# Shaping a minibinder against CyaY

The target is the iron donor protein CyaY from Alphaproteobacteria, and the binder is a helical miniprotein of 71 residues.

Target sequence: MKDNLKNIAQKTLDDFFSLIEENYEEFDVDFEEEVLKFEKDDQIYILSFHEPTSQIWLSSPISGAHHFELKDKNNSKSWFSTRDLKLNLYDLILNEINK

Starting binder: MSSRRSRRRDRDRRILRLILQMYEEGFEYYQELLEELENSGASEGEIAAVRRIIRAIEKWMRRYAEELAAV

Predicted structure:
């Protein structure tokens, strides 16, 4: 079960790496040592999987630190904030970088 | 302004500081959770699990702090 969550998180980070590299040319993107980083100007986003909590941890230059848990909703798995159940990882990042 | 190598070291320091801030937020979050569990009479197992998470966070904070000092 834990290995499955790590694999899902790694795929999520890989998908973000591809999304940013392919669609957001203004960002420099880097994925080393299981830490995904993408940067524009002085703004840097950092994502990593934190095994002890089984969460994706995010540092946003706009909104600060976030912790996301994998949730099963309507036969779909998505990463949601531990502090705000409506806040989806994908939506938060895309809404911030598309501005 | 800065040389390429100097700019890379500055970037590495910024990244490590941001990672440490992320872990500090996690540390505070789980310390608050531990306090709540202890005050509500949670099981010894629940309390031990949260203590293990806190220890793991402290370990990684030390490793990142050491890495930052070495940049």
């Amino acid at each position: 079960m834990k290995d499955n969550l790590k694999n899902i998180a790694q795929k999520t980070l890989d998908d973000f790496f591809s999304l940013i590299e392919e669609n957001y040319e203004e960002f420099d993107v880097d994925f080393e040592e299981e830490v995904l980083k993408f940067e524009k100007d002085d703004q840097i986003y950092i994502l990593s999987f934190h095994e002890p909590t089984s969460q994706i941890w995010l540092s946003s230059p706009i909104s600060g630190a976030h912790h996301f848990e994998l949730k099963d909703k309507n036969n779909s798995k998505s990463w949601f904030s531990t502090r705000d159940l409506k806040l989806n990882l994908y939506d938060l990042i895309l809404n911030e970088i598309n501005k | 302004m800065s040389s390429r190598r100097s700019r890379r070291r500055d970037r590495d320091r910024r990244i490590l500081r941001l990672i440490l801030q992320m872990y500090e937020e996690g540390f505070e979050y789980y310390q608050e959770l531990l306090e709540e569990l202890e005050n509500s009479g949670a099981s010894e197992g629940e309390i031990a699990a949260v203590r293990r998470i806190i220890r793991a966070i402290e370990k990684w904070m030390r490793r990142y702090a050491e890495e930052l000092a070495a940049v």

The site is mainly a face of the target's β-sheet, including Lys37, Glu39, Ile44, Ile46, His50, Trp57, Ser59, Ala65 and His67. Pro52 and Thr53 border it from a helical segment, and Asp42, Thr82 and Arg83 from loops. The binder lays helix 1 across the sheet, while helix 2 meets the region around Pro52, Thr53 and Trp57.

All structures here are models, and every effect on binding is a prediction drawn from them, not a measurement. Each variant makes one change to the binder and is compared with the template, the best design so far.

## The middle of the sheet and its rim

The first variant changes methionine 22 to phenylalanine, and computed binding goes down sharply. In the template, Met22 lies against target Trp57, Leu58 and Ser59, at the heart of the site. With phenylalanine, the binder cannot be placed with confidence. Both residues are hydrophobic, so shape is the likely issue: methionine can bend to follow the sheet, whereas a rigid ring needs room of its own.

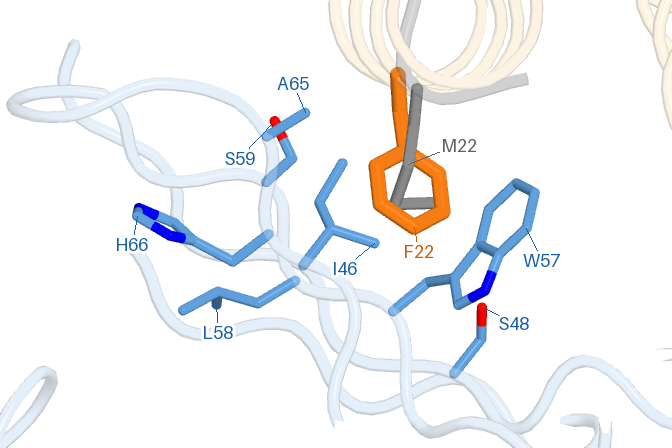
Methionine 22 to phenylalanine near target Trp57, Leu58 and Ser59, with the old side chain in gray, the new one in orange and target residues in blue. Throughout, dashed lines are the polar contacts of just the one model drawn; the text follows the consensus of the predictions, so the two can differ.

Changing tyrosine 30 to asparagine improves the modelled interface greatly. Tyr30 rests against target Thr53 and forms a hydrogen bond with Gln55, while the shorter Asn30 only grazes Thr53. Elsewhere, binder Met22 gains target Ile46, binder Ile19 loses it, and binder Ala56 leaves target Pro52. The contacts alone do not explain such a gain, though removing a bulky ring may let the helices settle more comfortably. This variant becomes the template.

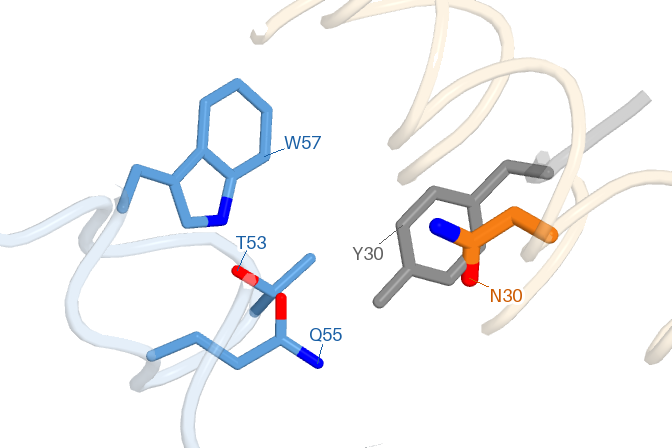
Tyrosine 30 to asparagine, with target Thr53, Gln55 and Trp57.

With glutamate 32 changed to glutamine, predicted binding is strongly reduced. In the new template, Glu32 on helix 1 forms a salt bridge with target Arg83. Glutamine has nearly the same shape but no charge, and it finds no lasting partner. Binder Tyr29 also loses target Arg83, and binder Glu25 loses His67. New helix 2 contacts with target Pro52 and His50 do not compensate, which suggests that the charge pair holds this edge of the interface in place.

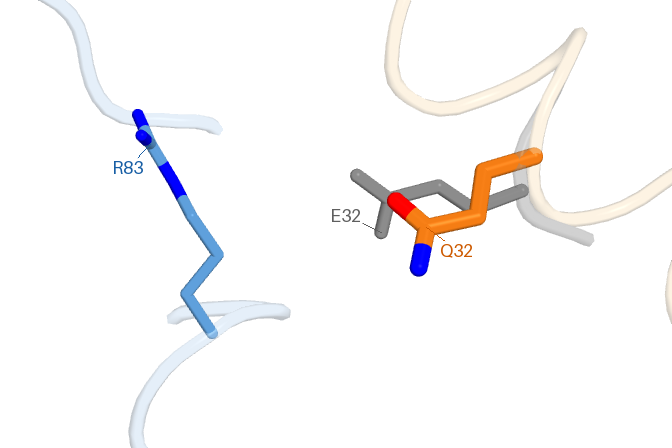
Glutamate 32 to glutamine, with target Arg83.

## Along helix 1

Isoleucine 15 to phenylalanine is predicted to be very harmful. Ile15 leans on target Lys37, whose long hydrocarbon stem can serve as a nonpolar surface. The phenylalanine variant has no reliable modelled position on the target. A compact, branched side chain probably fits this spot better than a broad ring.

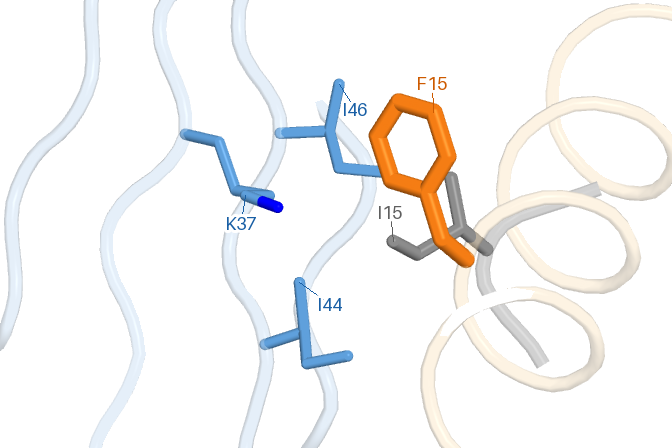
Isoleucine 15 to phenylalanine, with target Lys37, Ile44 and Ile46.

When arginine 14 is changed to phenylalanine, the modelled interface deteriorates badly. Arg14 makes a salt bridge with target Asp42 in this template, whereas Phe14 lies against Ile44. The change trades a charge pair for a nonpolar contact and puts an aromatic ring beside an acidic loop. The lost charge, the ring's bulk or both could be responsible.

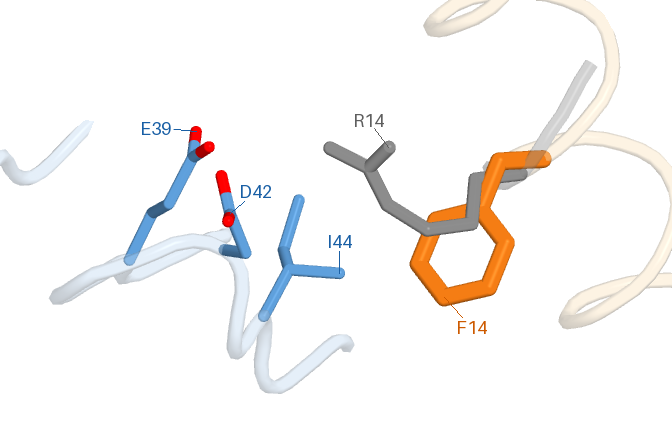
Arginine 14 to phenylalanine, with target Glu39, Asp42 and Ile44.

Computed binding drops steeply with glutamate 32 to tyrosine. The salt bridge to target Arg83 is no longer possible, and the model reaches no trustworthy arrangement of the two proteins. Aromatic rings can stack with arginine, but nothing suggests that this helps here. Since glutamine also fares poorly, the negative charge appears to be what this position supplies.

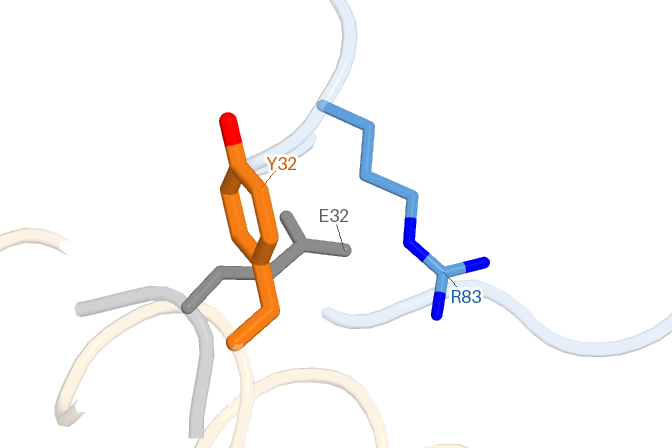
Glutamate 32 to tyrosine, with target Arg83.

## Around target Trp57 and Ile46

On helix 2, isoleucine 57 to leucine reduces predicted binding. Both side chains touch the target's Trp57, so the contacts do not account for the difference. The two residues are isomers that branch at different carbons, and isoleucine may fit more closely against the indole ring or the binder's own helix 1.

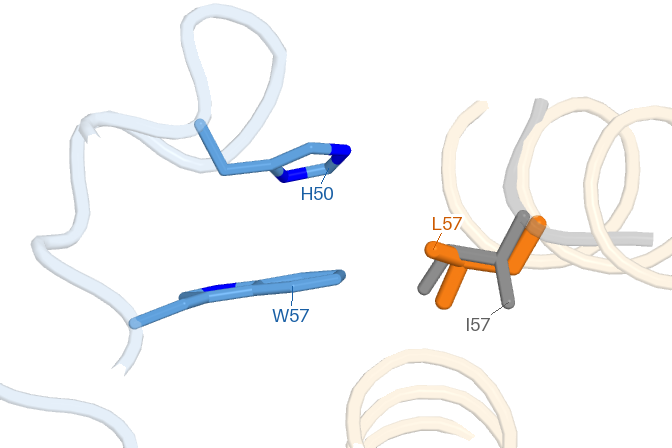
Isoleucine 57 to leucine, with target His50 and Trp57.

Tyrosine 23 to histidine leaves predicted binding essentially unchanged. Histidine keeps the contact that Tyr23 makes with target Trp57, and binder Arg11 gains a contact with target Glu39. A smaller, more polar ring seems able to do the same job. With no advantage, the change is not carried forward.

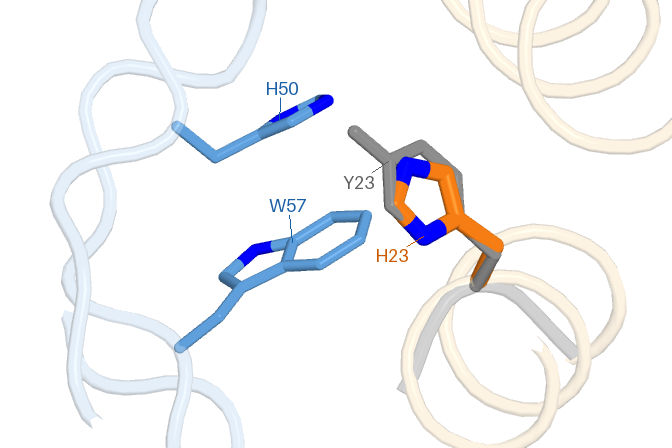
Tyrosine 23 to histidine, with target His50 and Trp57.

Changing leucine 18 to lysine sends computed binding far down. Leu18 on helix 1 covers target Ile46, a pairing of two nonpolar side chains. With lysine, the placement of the binder becomes uncertain. The likely cost is that of pulling a charged amine out of water and onto a hydrophobic patch that offers it no partner.

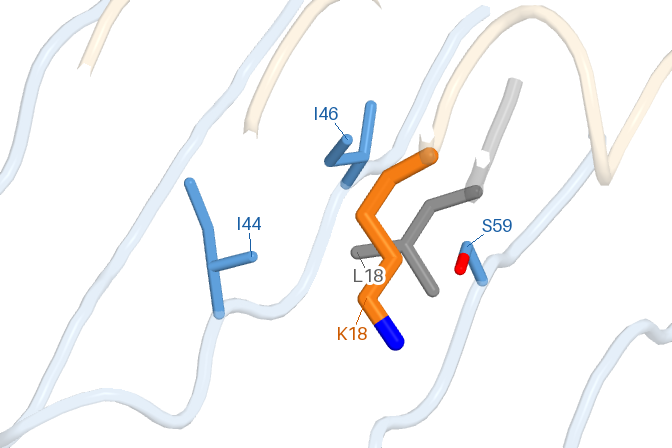
Leucine 18 to lysine, with target Ile44, Ile46 and Ser59.

## Across the site from Arg83 to Thr53

The modelled interface deteriorates severely with glutamate 25 to glutamine. Glu25 touches target Ala65 and His67 and forms a salt bridge with Arg83; Gln25 keeps only Ala65. Binder Tyr29 and Glu32 lose their hold on Arg83 as well. The contacts shift elsewhere too, with binder Ile15 and Ile19 reaching target Ile46 as Met22 leaves it, and binder Ala56 reaching Pro52. The two glutamates and the tyrosine appear to work as a group, so removing one charge undoes several interactions.

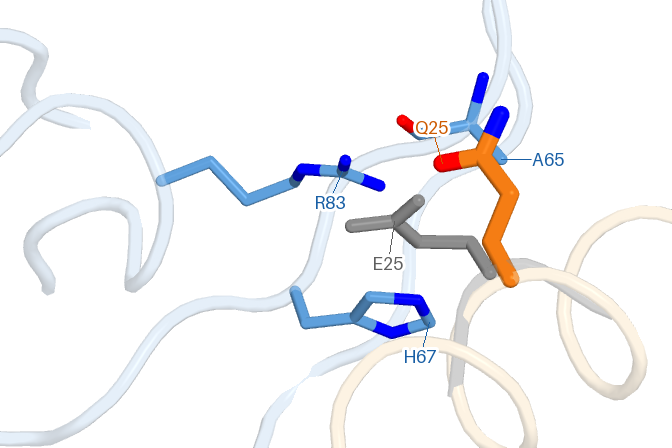
Glutamate 25 to glutamine, with target Ala65, His67 and Arg83.

Shortening isoleucine 53 to alanine is predicted to do a great deal of harm. Ile53 on helix 2 sits against target Thr53, which alanine's single methyl group can hardly reach. Binder Ala56 picks up target Pro52, without making good the loss. The larger side chain probably fills space at this rim, and it may also brace the two helices.

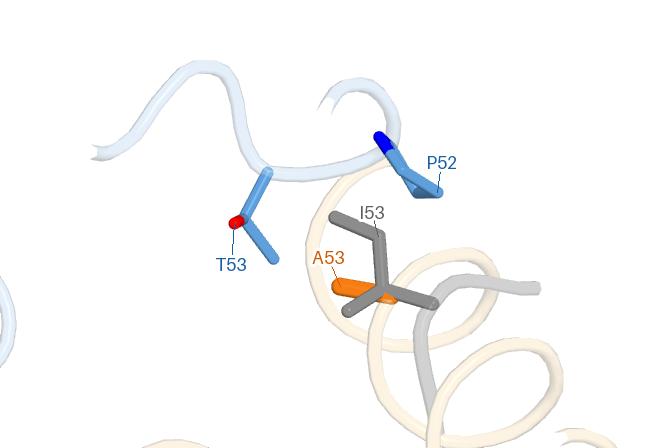
Isoleucine 53 to alanine, with target Pro52 and Thr53.

Methionine 22 to arginine greatly reduces predicted binding. In this template, Met22 contacts target Ile46, Trp57, Leu58 and Ser59, and its backbone forms a hydrogen bond with His67. The arginine variant yields no convincing complex. Arginine is flexible too, but its tip is large and charged. Together with the phenylalanine result, this points to a need for a side chain that is both slender and nonpolar.

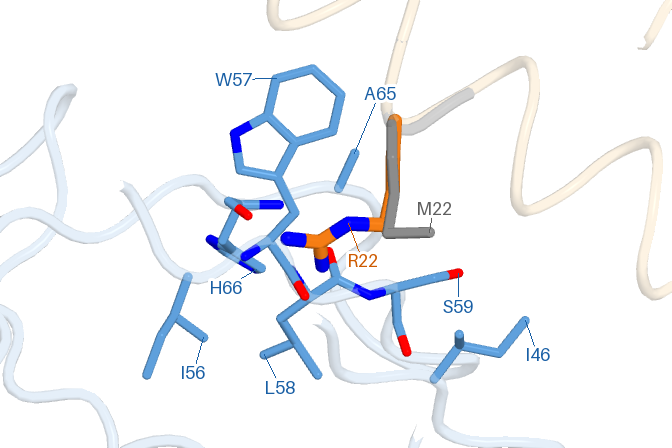
Methionine 22 to arginine, with the variant laid onto the template's pose near target Ile46, Trp57, Leu58 and Ser59.

For tyrosine 29 to arginine, computed binding goes down by a wide margin. Tyr29 lies along target Thr82 and Arg83, whereas Arg29 makes no persistent contact, and the salt bridge from binder Glu32 to Arg83 disappears. Helix 2 gains contacts with target Pro52 and His50, to little avail. The change probably costs twice, removing a flat surface for Arg83 to rest on and placing a like charge beside it.

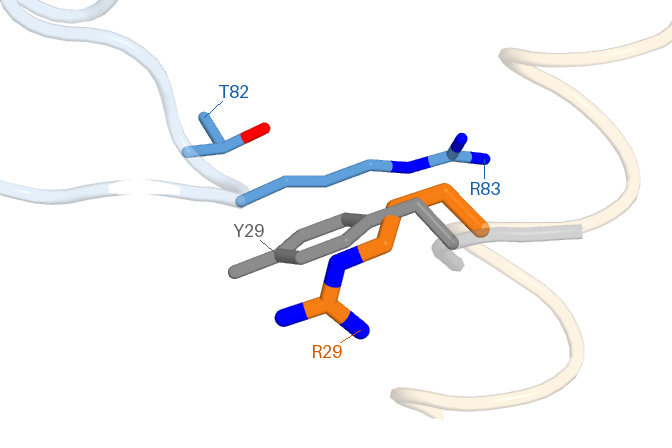
Tyrosine 29 to arginine, with target Thr82 and Arg83.

## Helix 2 beside target His50

With tryptophan 60 changed to glutamate, predicted binding is improved. Trp60 has no consistent contact with the target, while Glu60 forms a hydrogen bond with His50. Binder Ala56 and Ile57 now meet target Pro52 and His50 respectively, although binder Met22 loses Ile46. A carboxylate suits a histidine neighbor, and removing the large indole may also help helix 2 approach. This variant becomes the template.

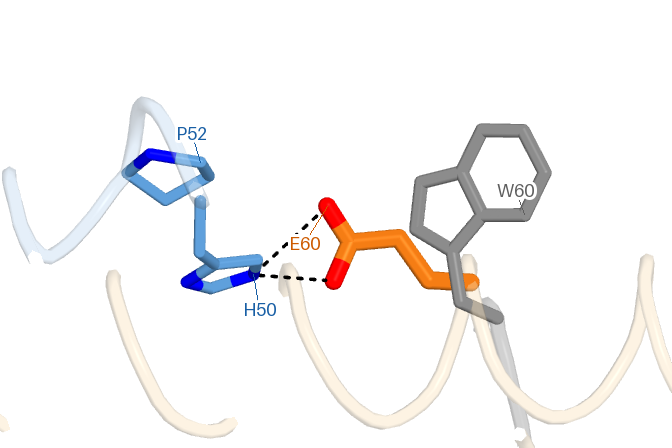
Tryptophan 60 to glutamate, with target His50 and Pro52.

Changing the new glutamate 60 to leucine makes the modelled interface deteriorate sharply. Leucine cannot form the hydrogen bond and only brushes target His50. Helix 1 is affected as well: binder Arg14 and Leu18 take over target Ile44 from Ile15, Met22 loses its backbone bond to His67, and Tyr29 leaves Thr82. Simply being smaller than tryptophan is evidently not enough, and the position seems to favor a polar or acidic group.

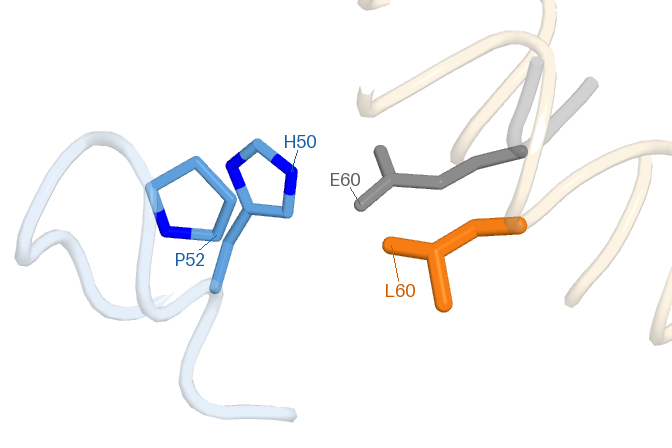
Glutamate 60 to leucine, with target His50 and Pro52.

## The two ends of the interface

Arginine 14 to leucine is predicted to be harmless. In the current template, Arg14 only skims target Glu39, Asp42 and Ile44. Leu14 settles against Ile44, and binder Met22 regains target Ile46. A positive charge is therefore dispensable here. The contrast with phenylalanine may reflect leucine's smaller size, or the fact that this template has no Arg14 salt bridge to lose. The template keeps arginine.

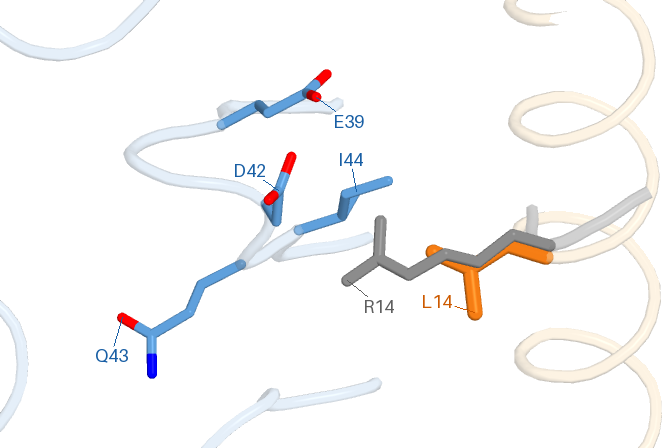
Arginine 14 to leucine, with target Glu39, Asp42 and Ile44.

Computed binding stays about level with glutamate 60 to aspartate. Aspartate, one carbon shorter, loses the hydrogen bond to target His50 and makes no regular contact, while binder Met22 again reaches target Ile46. This refines the lesson at position 60: the bond itself is not essential. Both acids do better than tryptophan or leucine, so charge or polarity probably matters more than exact reach. Glutamate stays.

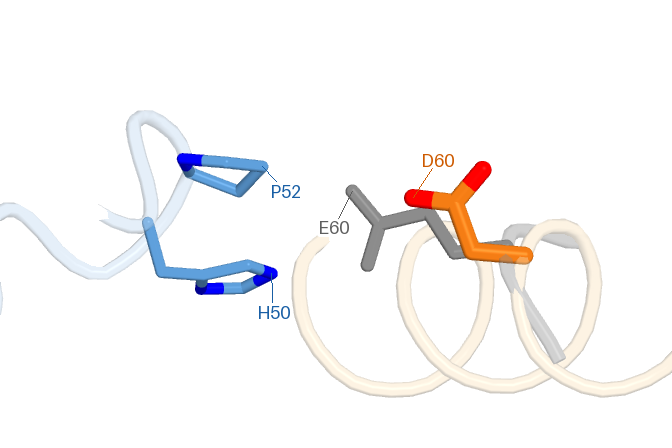
Glutamate 60 to aspartate, with target His50 and Pro52.

Predicted binding is effectively unchanged by aspartate 10 to alanine. Neither side chain engages the target from this spot early in helix 1. Alanine generally favors helix formation, but any such benefit does not show here, and the change is not adopted.

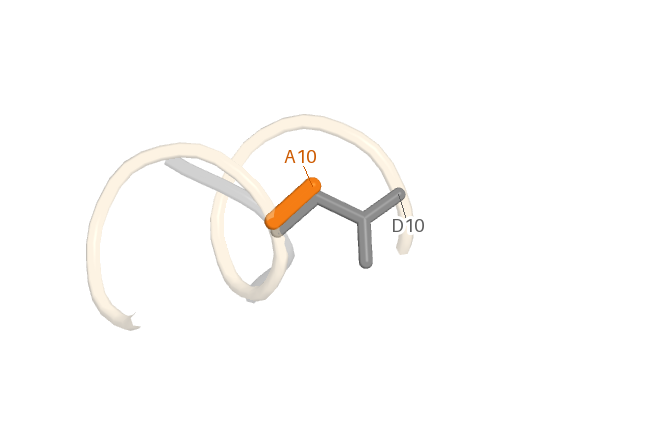
Aspartate 10 to alanine, with no target residue close enough to be drawn.

Isoleucine 15 to phenylalanine, now made on the template carrying Glu60, reduces predicted binding. Ile15 touches target Lys37 and Ile44. Phe15 keeps Lys37 but exchanges Ile44 for Ile46, while binder Arg14 and Leu18 move onto Ile44. The loss is milder than before, and this time the complex can be modelled. Both results suggest that the ring fits less well than isoleucine, even when its neighbors adjust.

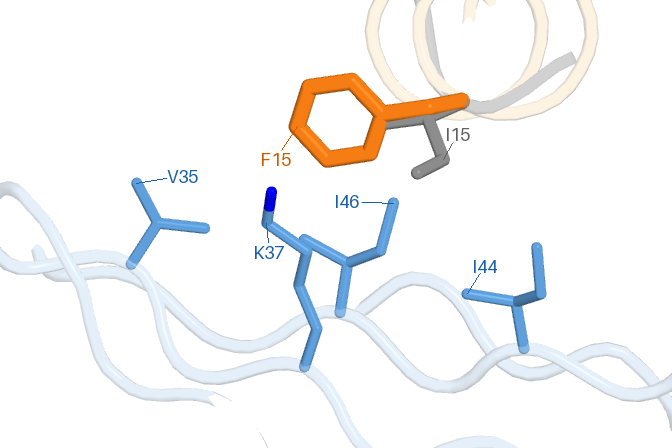
Isoleucine 15 to phenylalanine, with target Lys37, Ile44 and Ile46.

## What CyaY wants from a binder

The best design carries two changes, tyrosine 30 to asparagine and tryptophan 60 to glutamate. Its predicted binding is greatly improved over the start, and its interface is modelled with confidence.

Final binder: MSSRRSRRRDRDRRILRLILQMYEEGFEYNQELLEELENSGASEGEIAAVRRIIRAIEKEMRRYAEELAAV

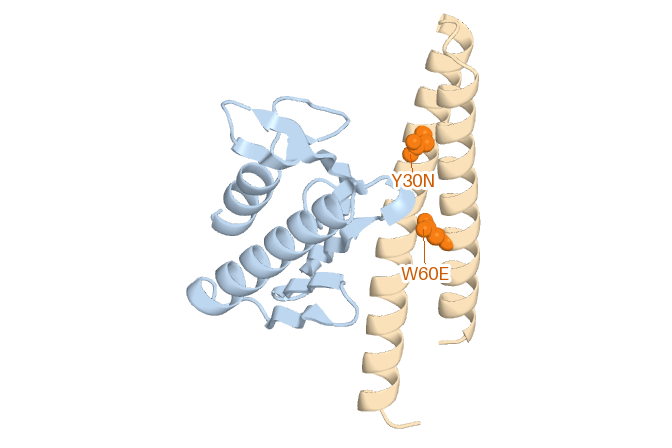
The final complex, with the target in pale blue, the binder in pale orange and the side chains that differ from the start as orange spheres.

Over the sheet, the predictions favor nonpolar side chains of moderate size: binder Ile15 against target Lys37 and Ile44, Leu18 against Ile46, and a flexible Met22 against Trp57, Leu58 and Ser59. On helix 2, they favor isoleucine at both 53 and 57, facing target Thr53 and Trp57. Binder position 23 accepts either tyrosine or histidine beside Trp57.

At the edges, the predictions favor acids near the target's Arg83 and His50. Binder Glu25 and Glu32 pair with Arg83, with Tyr29 lying alongside, and position 60 takes glutamate or aspartate near His50. Position 30 does better with a small asparagine than with tyrosine. There is some freedom at 10, which accepts alanine, and at 14, which accepts leucine.

The models argue against phenylalanine at 14, 15 or 22, positive charges at 18, 22 or 29, neutralizing either glutamate beside target Arg83, shrinking 53 to alanine, and hydrophobic residues at 60. Overall, they favor a closely fitted nonpolar center flanked by well-placed acids.